The target was a polymerase nucleotidyl transferase domain-containing protein from Bacillaceae.

Target sequence: MRHSIKRIAQQFIVSHYPESDIVWIGGSAVYGNLTTESDIDLIIIDETETPRLECYHFLGWKIEAFIYTALSLEFEFQTARYRGMPTIIKMCAEGLLIEDKQGDGREFQREAKILYEQGPQLWNEDKINEARYQITDLLSDFRSSEDFEESLFILNKLIDTLTELILRADGKWVGVGKWVARNLKSYDIDMCDKLVKYTKKYMITKDKTELISFIQSTLDNYGGELFVGYKEFFL

The site centered on a target helix displaying L71, S72, E74, F75, Q78, T79, Y82 and R83, with P51, Q121 and L235 in nearby loops. The binder, a 79-residue miniprotein, met it mainly through its second and third helices.

Starting binder: MSEDFREVEEKLRELKRRIETSDDFEEIFEELIRIFKEVRILKRASGGSYSSEEKDRLMERIVKLAERLRSKMSDSSRF

The structures and binding effects here all came from prediction, so treat them as informed guesses rather than measurements. Each mutant was built on, and compared with, the best design so far, which I call the reference.

## Mutant 1: E26L and F36W

Carrying E26L and F36W, the binder was predicted to attach more firmly, and it became the reference. Both positions lay in helix 2. Residue 26 only grazed the target's T50 before and after, while W36 kept the phenylalanine's contacts with E74, F75 and Q78 but lost L71. The contacts did not explain the gain or show which mutation supplied it.

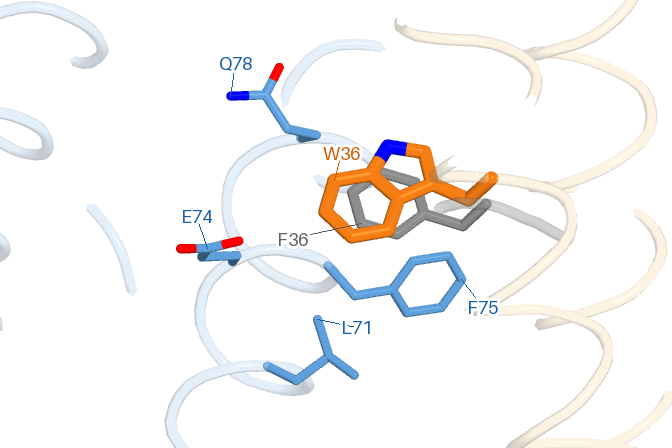
F36W beside target L71, E74, F75 and Q78, with the old side chain gray, the new one orange and target residues blue. Only one of the repeated predictions is pictured each time, with dashes for its possible hydrogen bonds; the discussion ignores those that don't recur across predictions.

## Mutant 2: A66N

After A66N, the binder showed a gain in predicted affinity, and the mutation was kept. This helix 3 position touched the target's F75 as either residue. The larger asparagine may have covered more of the ring, but no new hydrogen bond appeared to account for the result.

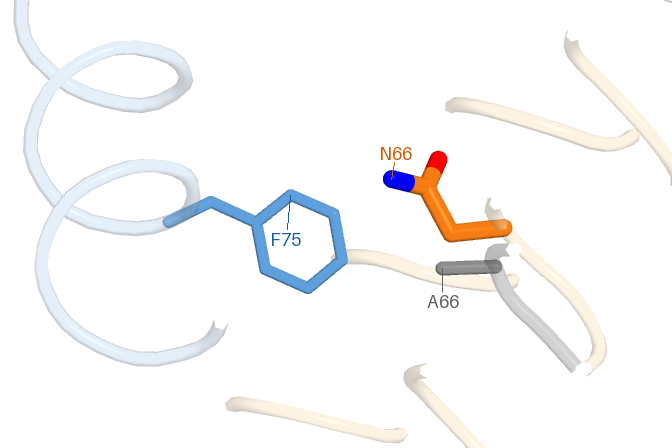
A66N next to target F75.

## Mutant 3: V63A and R70S

For V63A with R70S, the computed call on binding was unfavorable. In helix 3, V63 had rested against the target's T79, Y82 and R83, whereas alanine reached only T79. R70S removed a positive charge near R83, which sounds helpful, but serine made no lasting contact. Either mutation could have been responsible.

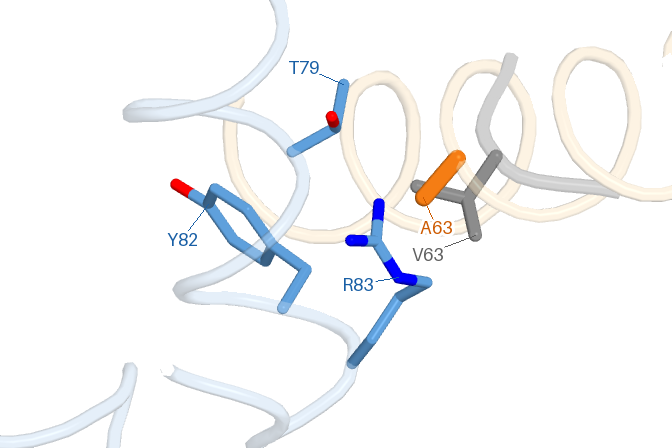
V63A with target T79, Y82 and R83.

## Mutant 4: L26F and V63I

Against the reference, L26F with V63I lost heavily on predicted binding. F26 gave up the faint touch on the target's T50, and I63 kept T79 and Y82 but not R83. The binder's L32 also left F75, and E60 replaced D56 as the hydrogen-bond partner of Y82. Extra bulk may have shifted how the helices sat.

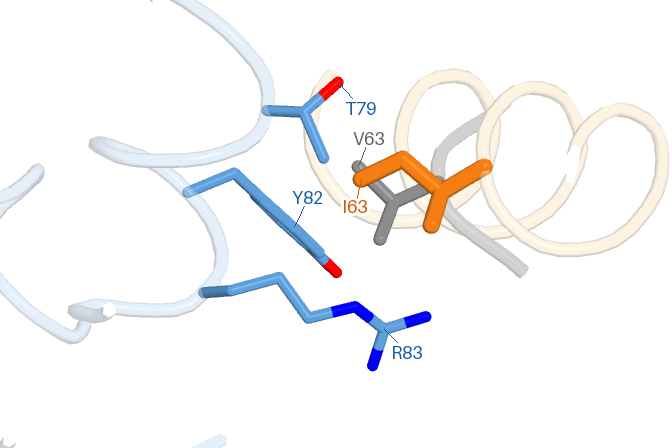
V63I with target T79, Y82 and R83.

## Mutant 5: L26R and R70S

Carrying L26R and R70S, the design was probably a weaker binder, according to the prediction. Neither new side chain held onto the target, and the binder's I33 lost S72. R70S had now appeared in two losing mutants, suggesting that the arginine was useful despite the target's nearby R83, though it was never changed alone.

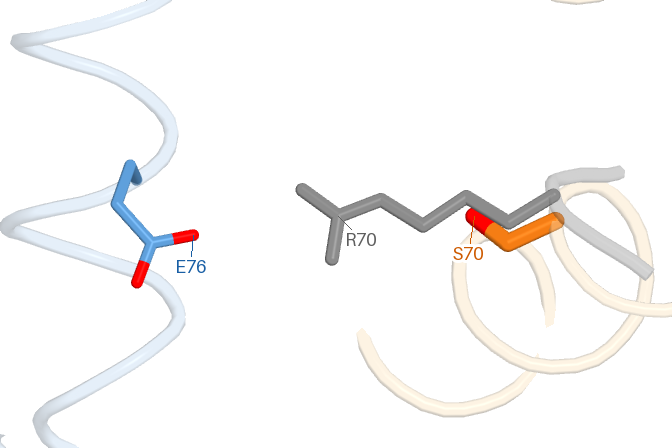
R70S near target E76.

## Mutant 6: V63P

With V63P, the binder was expected to attach far less firmly. Valine had touched the target's T79, Y82 and R83, but the mutant could not be placed reliably at all. Proline lacks the backbone NH needed for helical hydrogen bonding, so it plausibly distorted helix 3 in the middle of the interface.

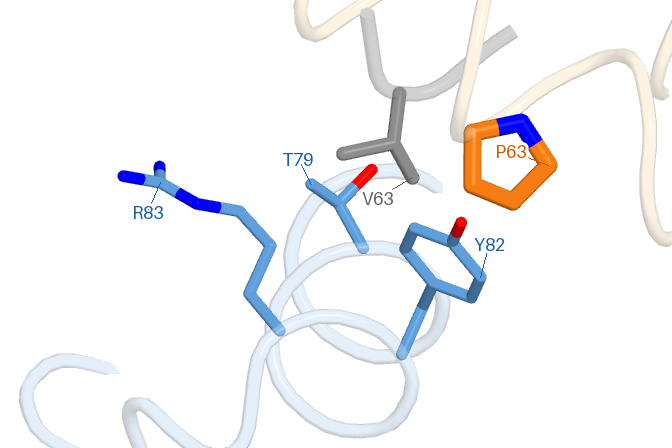
V63P alongside target T79, Y82 and R83.

## Mutant 7: I33H

After I33H, the binder showed a large loss in predicted affinity. I33, in helix 2, had nestled against the target's L71, S72 and F75, and histidine left the binding arrangement uncertain. A flat, polar ring was presumably a poor fit for this mostly greasy patch.

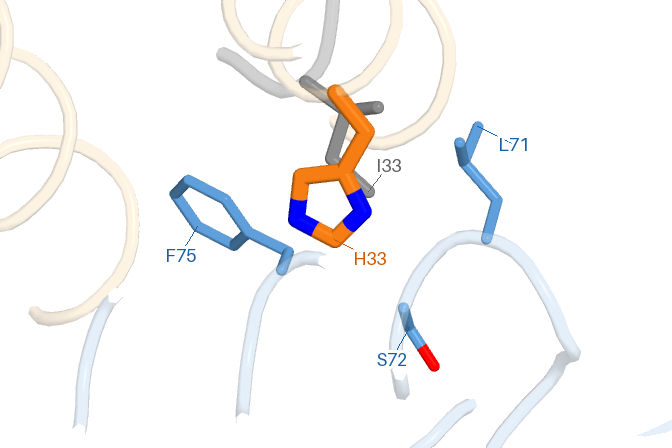
I33H with target L71, S72 and F75.

## Mutant 8: F29D and R70Y

The computed verdict on F29D with R70Y was strongly unfavorable. F29, in helix 2, had leaned on the target's S72 and F75, while neither aspartate nor the new tyrosine found a stable partner. Trading an aromatic ring for a charge beside F75 looked the likelier culprit, although losing R70 may have contributed.

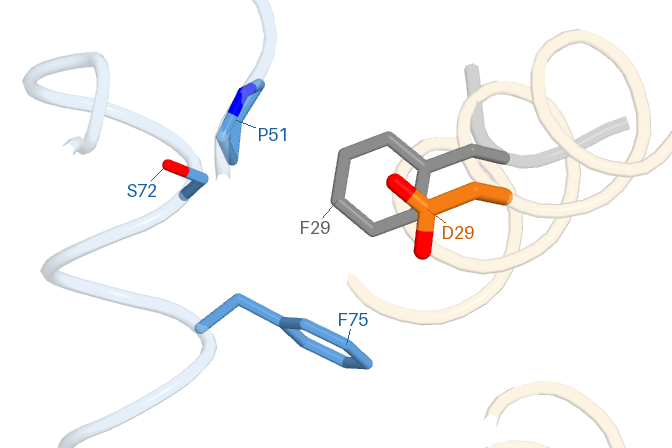
F29D near target P51, S72 and F75.

## Mutant 9: N66G and E67Y

N66G with E67Y likely lost to the reference by a wide margin in modelled binding. N66 had touched the target's F75, and E67 had just brushed R83, but the mutant gave no dependable complex to inspect. Glycine both removes a side chain and tends to destabilize helices, though the tyrosine could also have interfered.

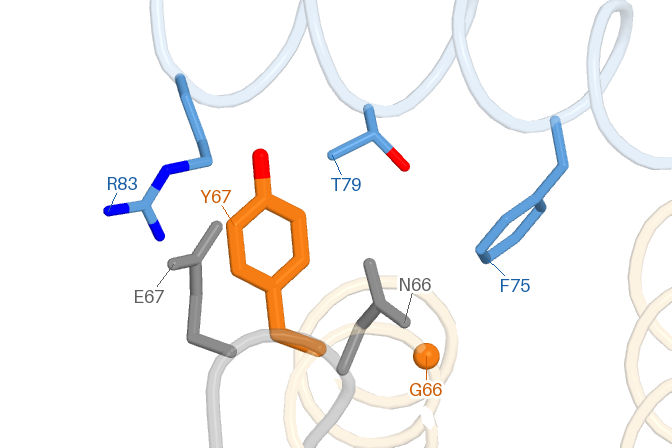
N66G and E67Y with target F75, T79 and R83.

## Mutant 10: I33L and K55Y

Carrying I33L and K55Y, the design was predicted to be a stronger binder, and it became the reference. L33 kept the target's L71 and F75 while letting go of S72. In helix 3, K55 had made no lasting contact, whereas Y55 lightly touched Y82, and the binder's M59 picked up Q78. Leucine preserved the hydrophobic character and suits helices well, but the credit could not be divided.

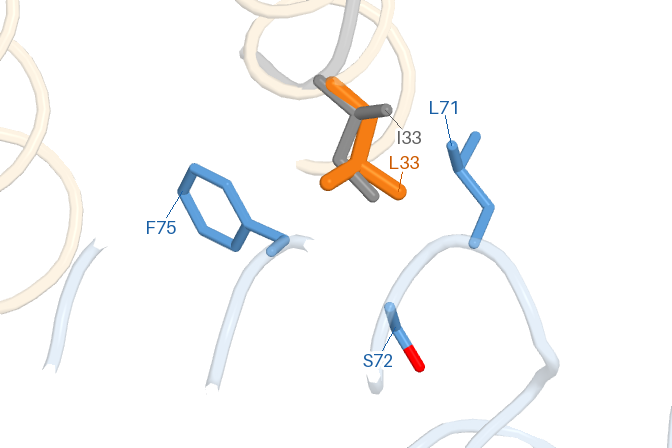
I33L against target L71, S72 and F75.

## Mutant 11: D56H and I62F

With D56H and I62F, both in helix 3, the binder was predicted to hold on much less firmly. D56 had hydrogen-bonded to the target's Y82 and Q121; histidine kept Q121 and touched N124 but abandoned Y82. F62 still met F75, yet the binder's F29 lost F75 and V63 lost R83. The missing hydrogen bond and crowding around F75 were both plausible causes.

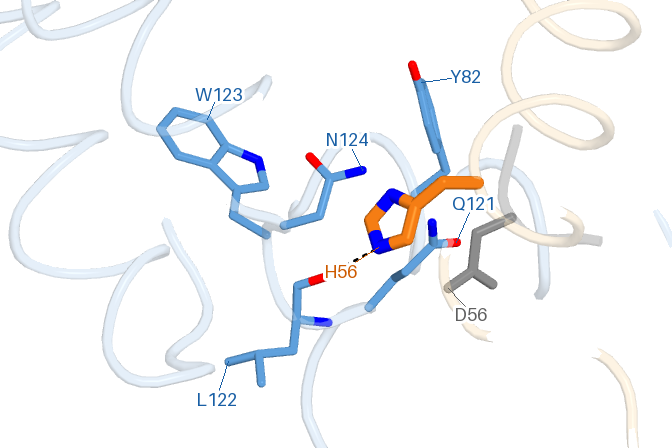
D56H among target Y82, Q121, L122, W123 and N124.

## Mutant 12: K64D

After K64D, predicted affinity was about level with the reference, which stayed unchanged. Neither lysine nor aspartate at this helix 3 position engaged the target, which probably explains why a full charge reversal mattered so little.

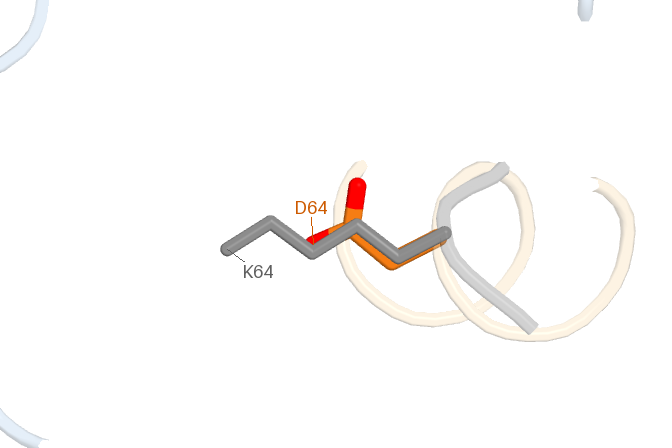
K64D, with no target residue close enough to be drawn.

## Mutant 13: F29Y and W36F

For F29Y with W36F, the call on predicted binding was unfavorable. Residue 29 moved from the target's F75 to P51, while F36 touched the same L71, E74, F75 and Q78 as tryptophan had in the reference. The binder's L32 lost F75 and D56 lost Y82. New bonds from E60 to Y82 and from E67 to R83 apparently did not compensate.

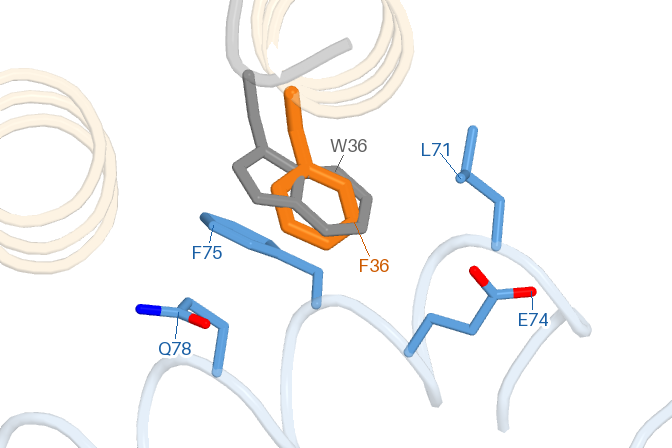
W36F with target L71, E74, F75 and Q78.

## Mutant 14: L32F and L33F

Against the reference, L32F with L33F lost badly on computed binding. Both helix 2 rings still reached the target's F75, and F33 kept L71 while adding S72. The binder's W36 even gained a hydrogen bond to the L71 backbone. However, F29 lost F75 and D56 lost Y82, suggesting that adjacent bulky rings had pushed the interface out of register.

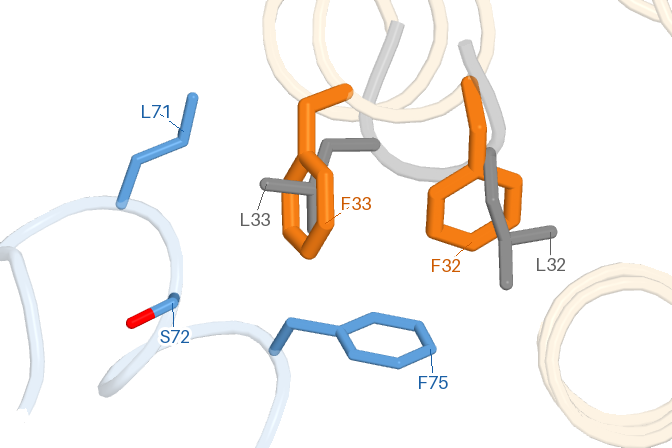
L32F and L33F beside target L71, S72 and F75.

## Mutant 15: E60A

Carrying E60A, the design was probably a weaker binder in the model. E60, in helix 3, had lain against the target's Y82 and formed a salt bridge with K127. Alanine did neither, and the binder's D56 sat less snugly against Q121. As this was a lone mutation, it argued directly for the glutamate's reach, its charge, or both.

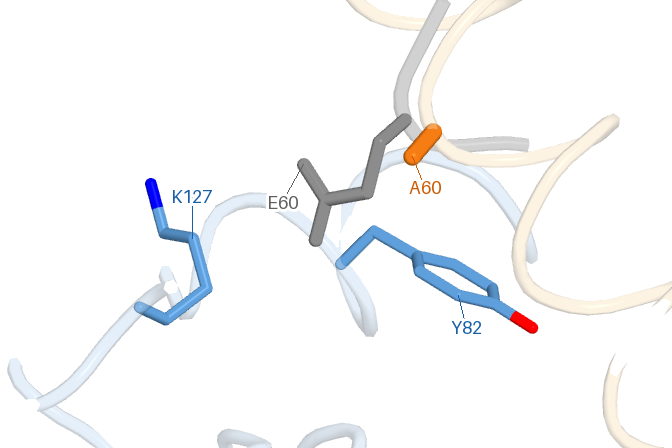
E60A near target Y82 and K127.

## Mutant 16: W36F and K64D

With W36F and K64D, the binder was predicted to attach more firmly, and both were carried forward. F36 kept the target's L71, E74, F75 and Q78, D64 stayed clear of the target, and the binder's L33 gained S72.

Since K64D alone had been neutral, the smaller ring probably helped, perhaps by letting helix 2 settle closer. That in turn pointed to F29Y as the problem in mutant 13, and hinted that E26L had driven the gain in mutant 1, although the background had since changed.

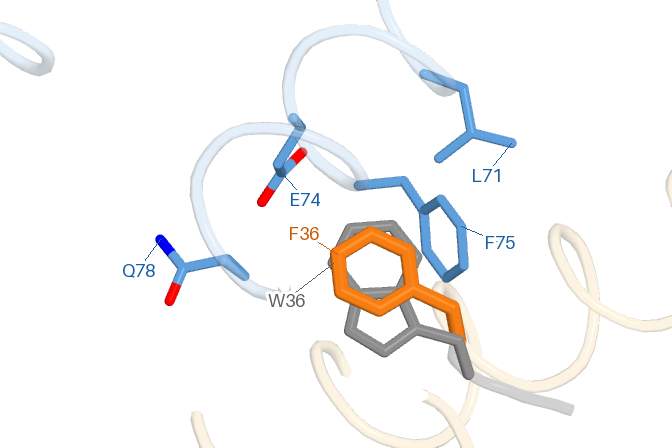
W36F against target L71, E74, F75 and Q78.

## Mutant 17: V63A and L69I

After V63A and L69I, the binder showed roughly the same predicted affinity, so the reference stood. A63 kept the target's T79 and R83 but lost Y82, and residue 69, also in helix 3, made no lasting contact either way. The binder's R70 gained a salt bridge with E76. Alanine was thus tolerable here, which cast more suspicion on R70S in mutant 3.

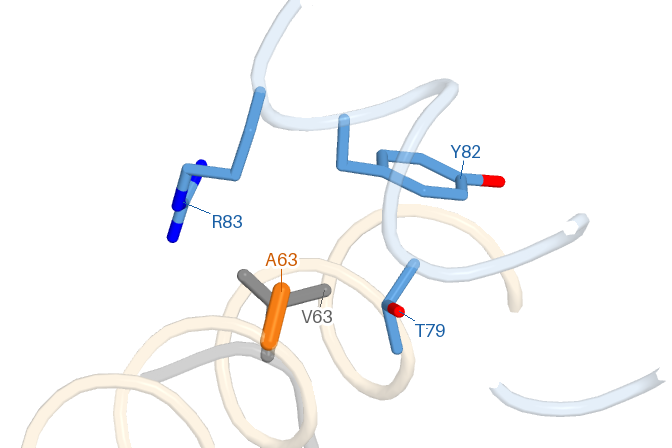
V63A beside target T79, Y82 and R83.

## Mutant 18: R40Y and M59F

The computed call on R40Y with M59F was strongly unfavorable. R40, in helix 2, had formed a salt bridge with the target's E74 and a hydrogen bond with Q78. Tyrosine still touched both but offered only a neutral hydrogen bond to E74. F59 added F75 and T79 to methionine's Q78 and Y82, while the binder's D56 lost Y82. The broader contact apparently could not replace the lost polar pairings.

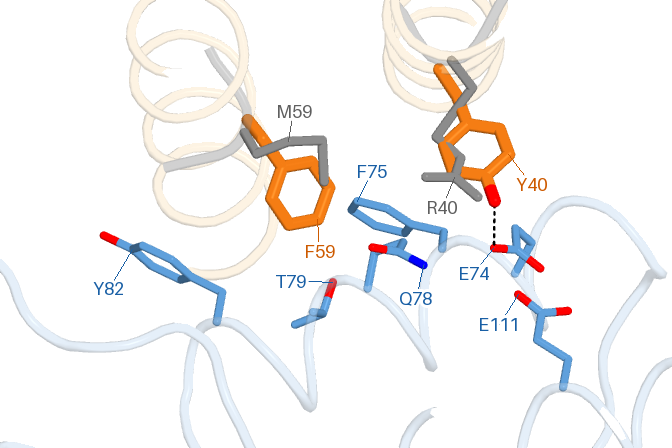
R40Y and M59F with target E74, F75, Q78, T79, Y82 and E111.

## What the target wants

The best design was mutant 16, carrying E26L, I33L, K55Y, K64D and A66N, with F36 back as it began. Its predicted binding was far better than the starting binder's, and its interface was modelled with confidence.

Final binder: MSEDFREVEEKLRELKRRIETSDDFLEIFEELLRIFKEVRILKRASGGSYSSEEYDRLMERIVDLNERLRSKMSDSSRF

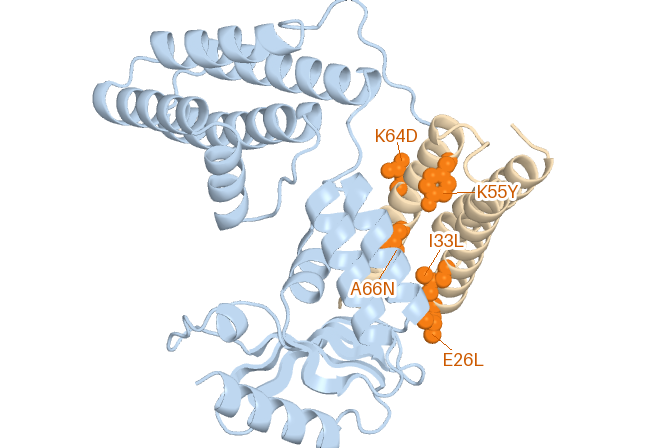
The final complex, with the target pale blue, the binder pale orange and side chains that differ from the start as orange spheres.

The predictions favored a close-fitting, mostly hydrophobic surface around the target's L71 and F75, supplied by the binder's L32, L33, F36 and I62. Asparagine beat alanine at 66, and phenylalanine looked best at 29, beside the target's P51. Against T79, Y82 and R83, position 63 suited a small side chain such as valine or alanine.

Around that core, they favored arginine at 40 for the target's E74 and Q78, flexible methionine at 59, glutamate at 60 near Y82 and K127, and aspartate at 56 for Y82 and Q121. Every mutant that lost the hydrogen bond from D56 to Y82 fared worse. R70 seemed worth keeping, while 64 accepted either charge.

The predictions disfavored proline, and possibly glycine, in helix 3, along with histidine at 33 and aspartate at 29. They also warned against crowding F75 with new aromatic rings at 32, 33, 59 or 62, though those were only tried in double mutants.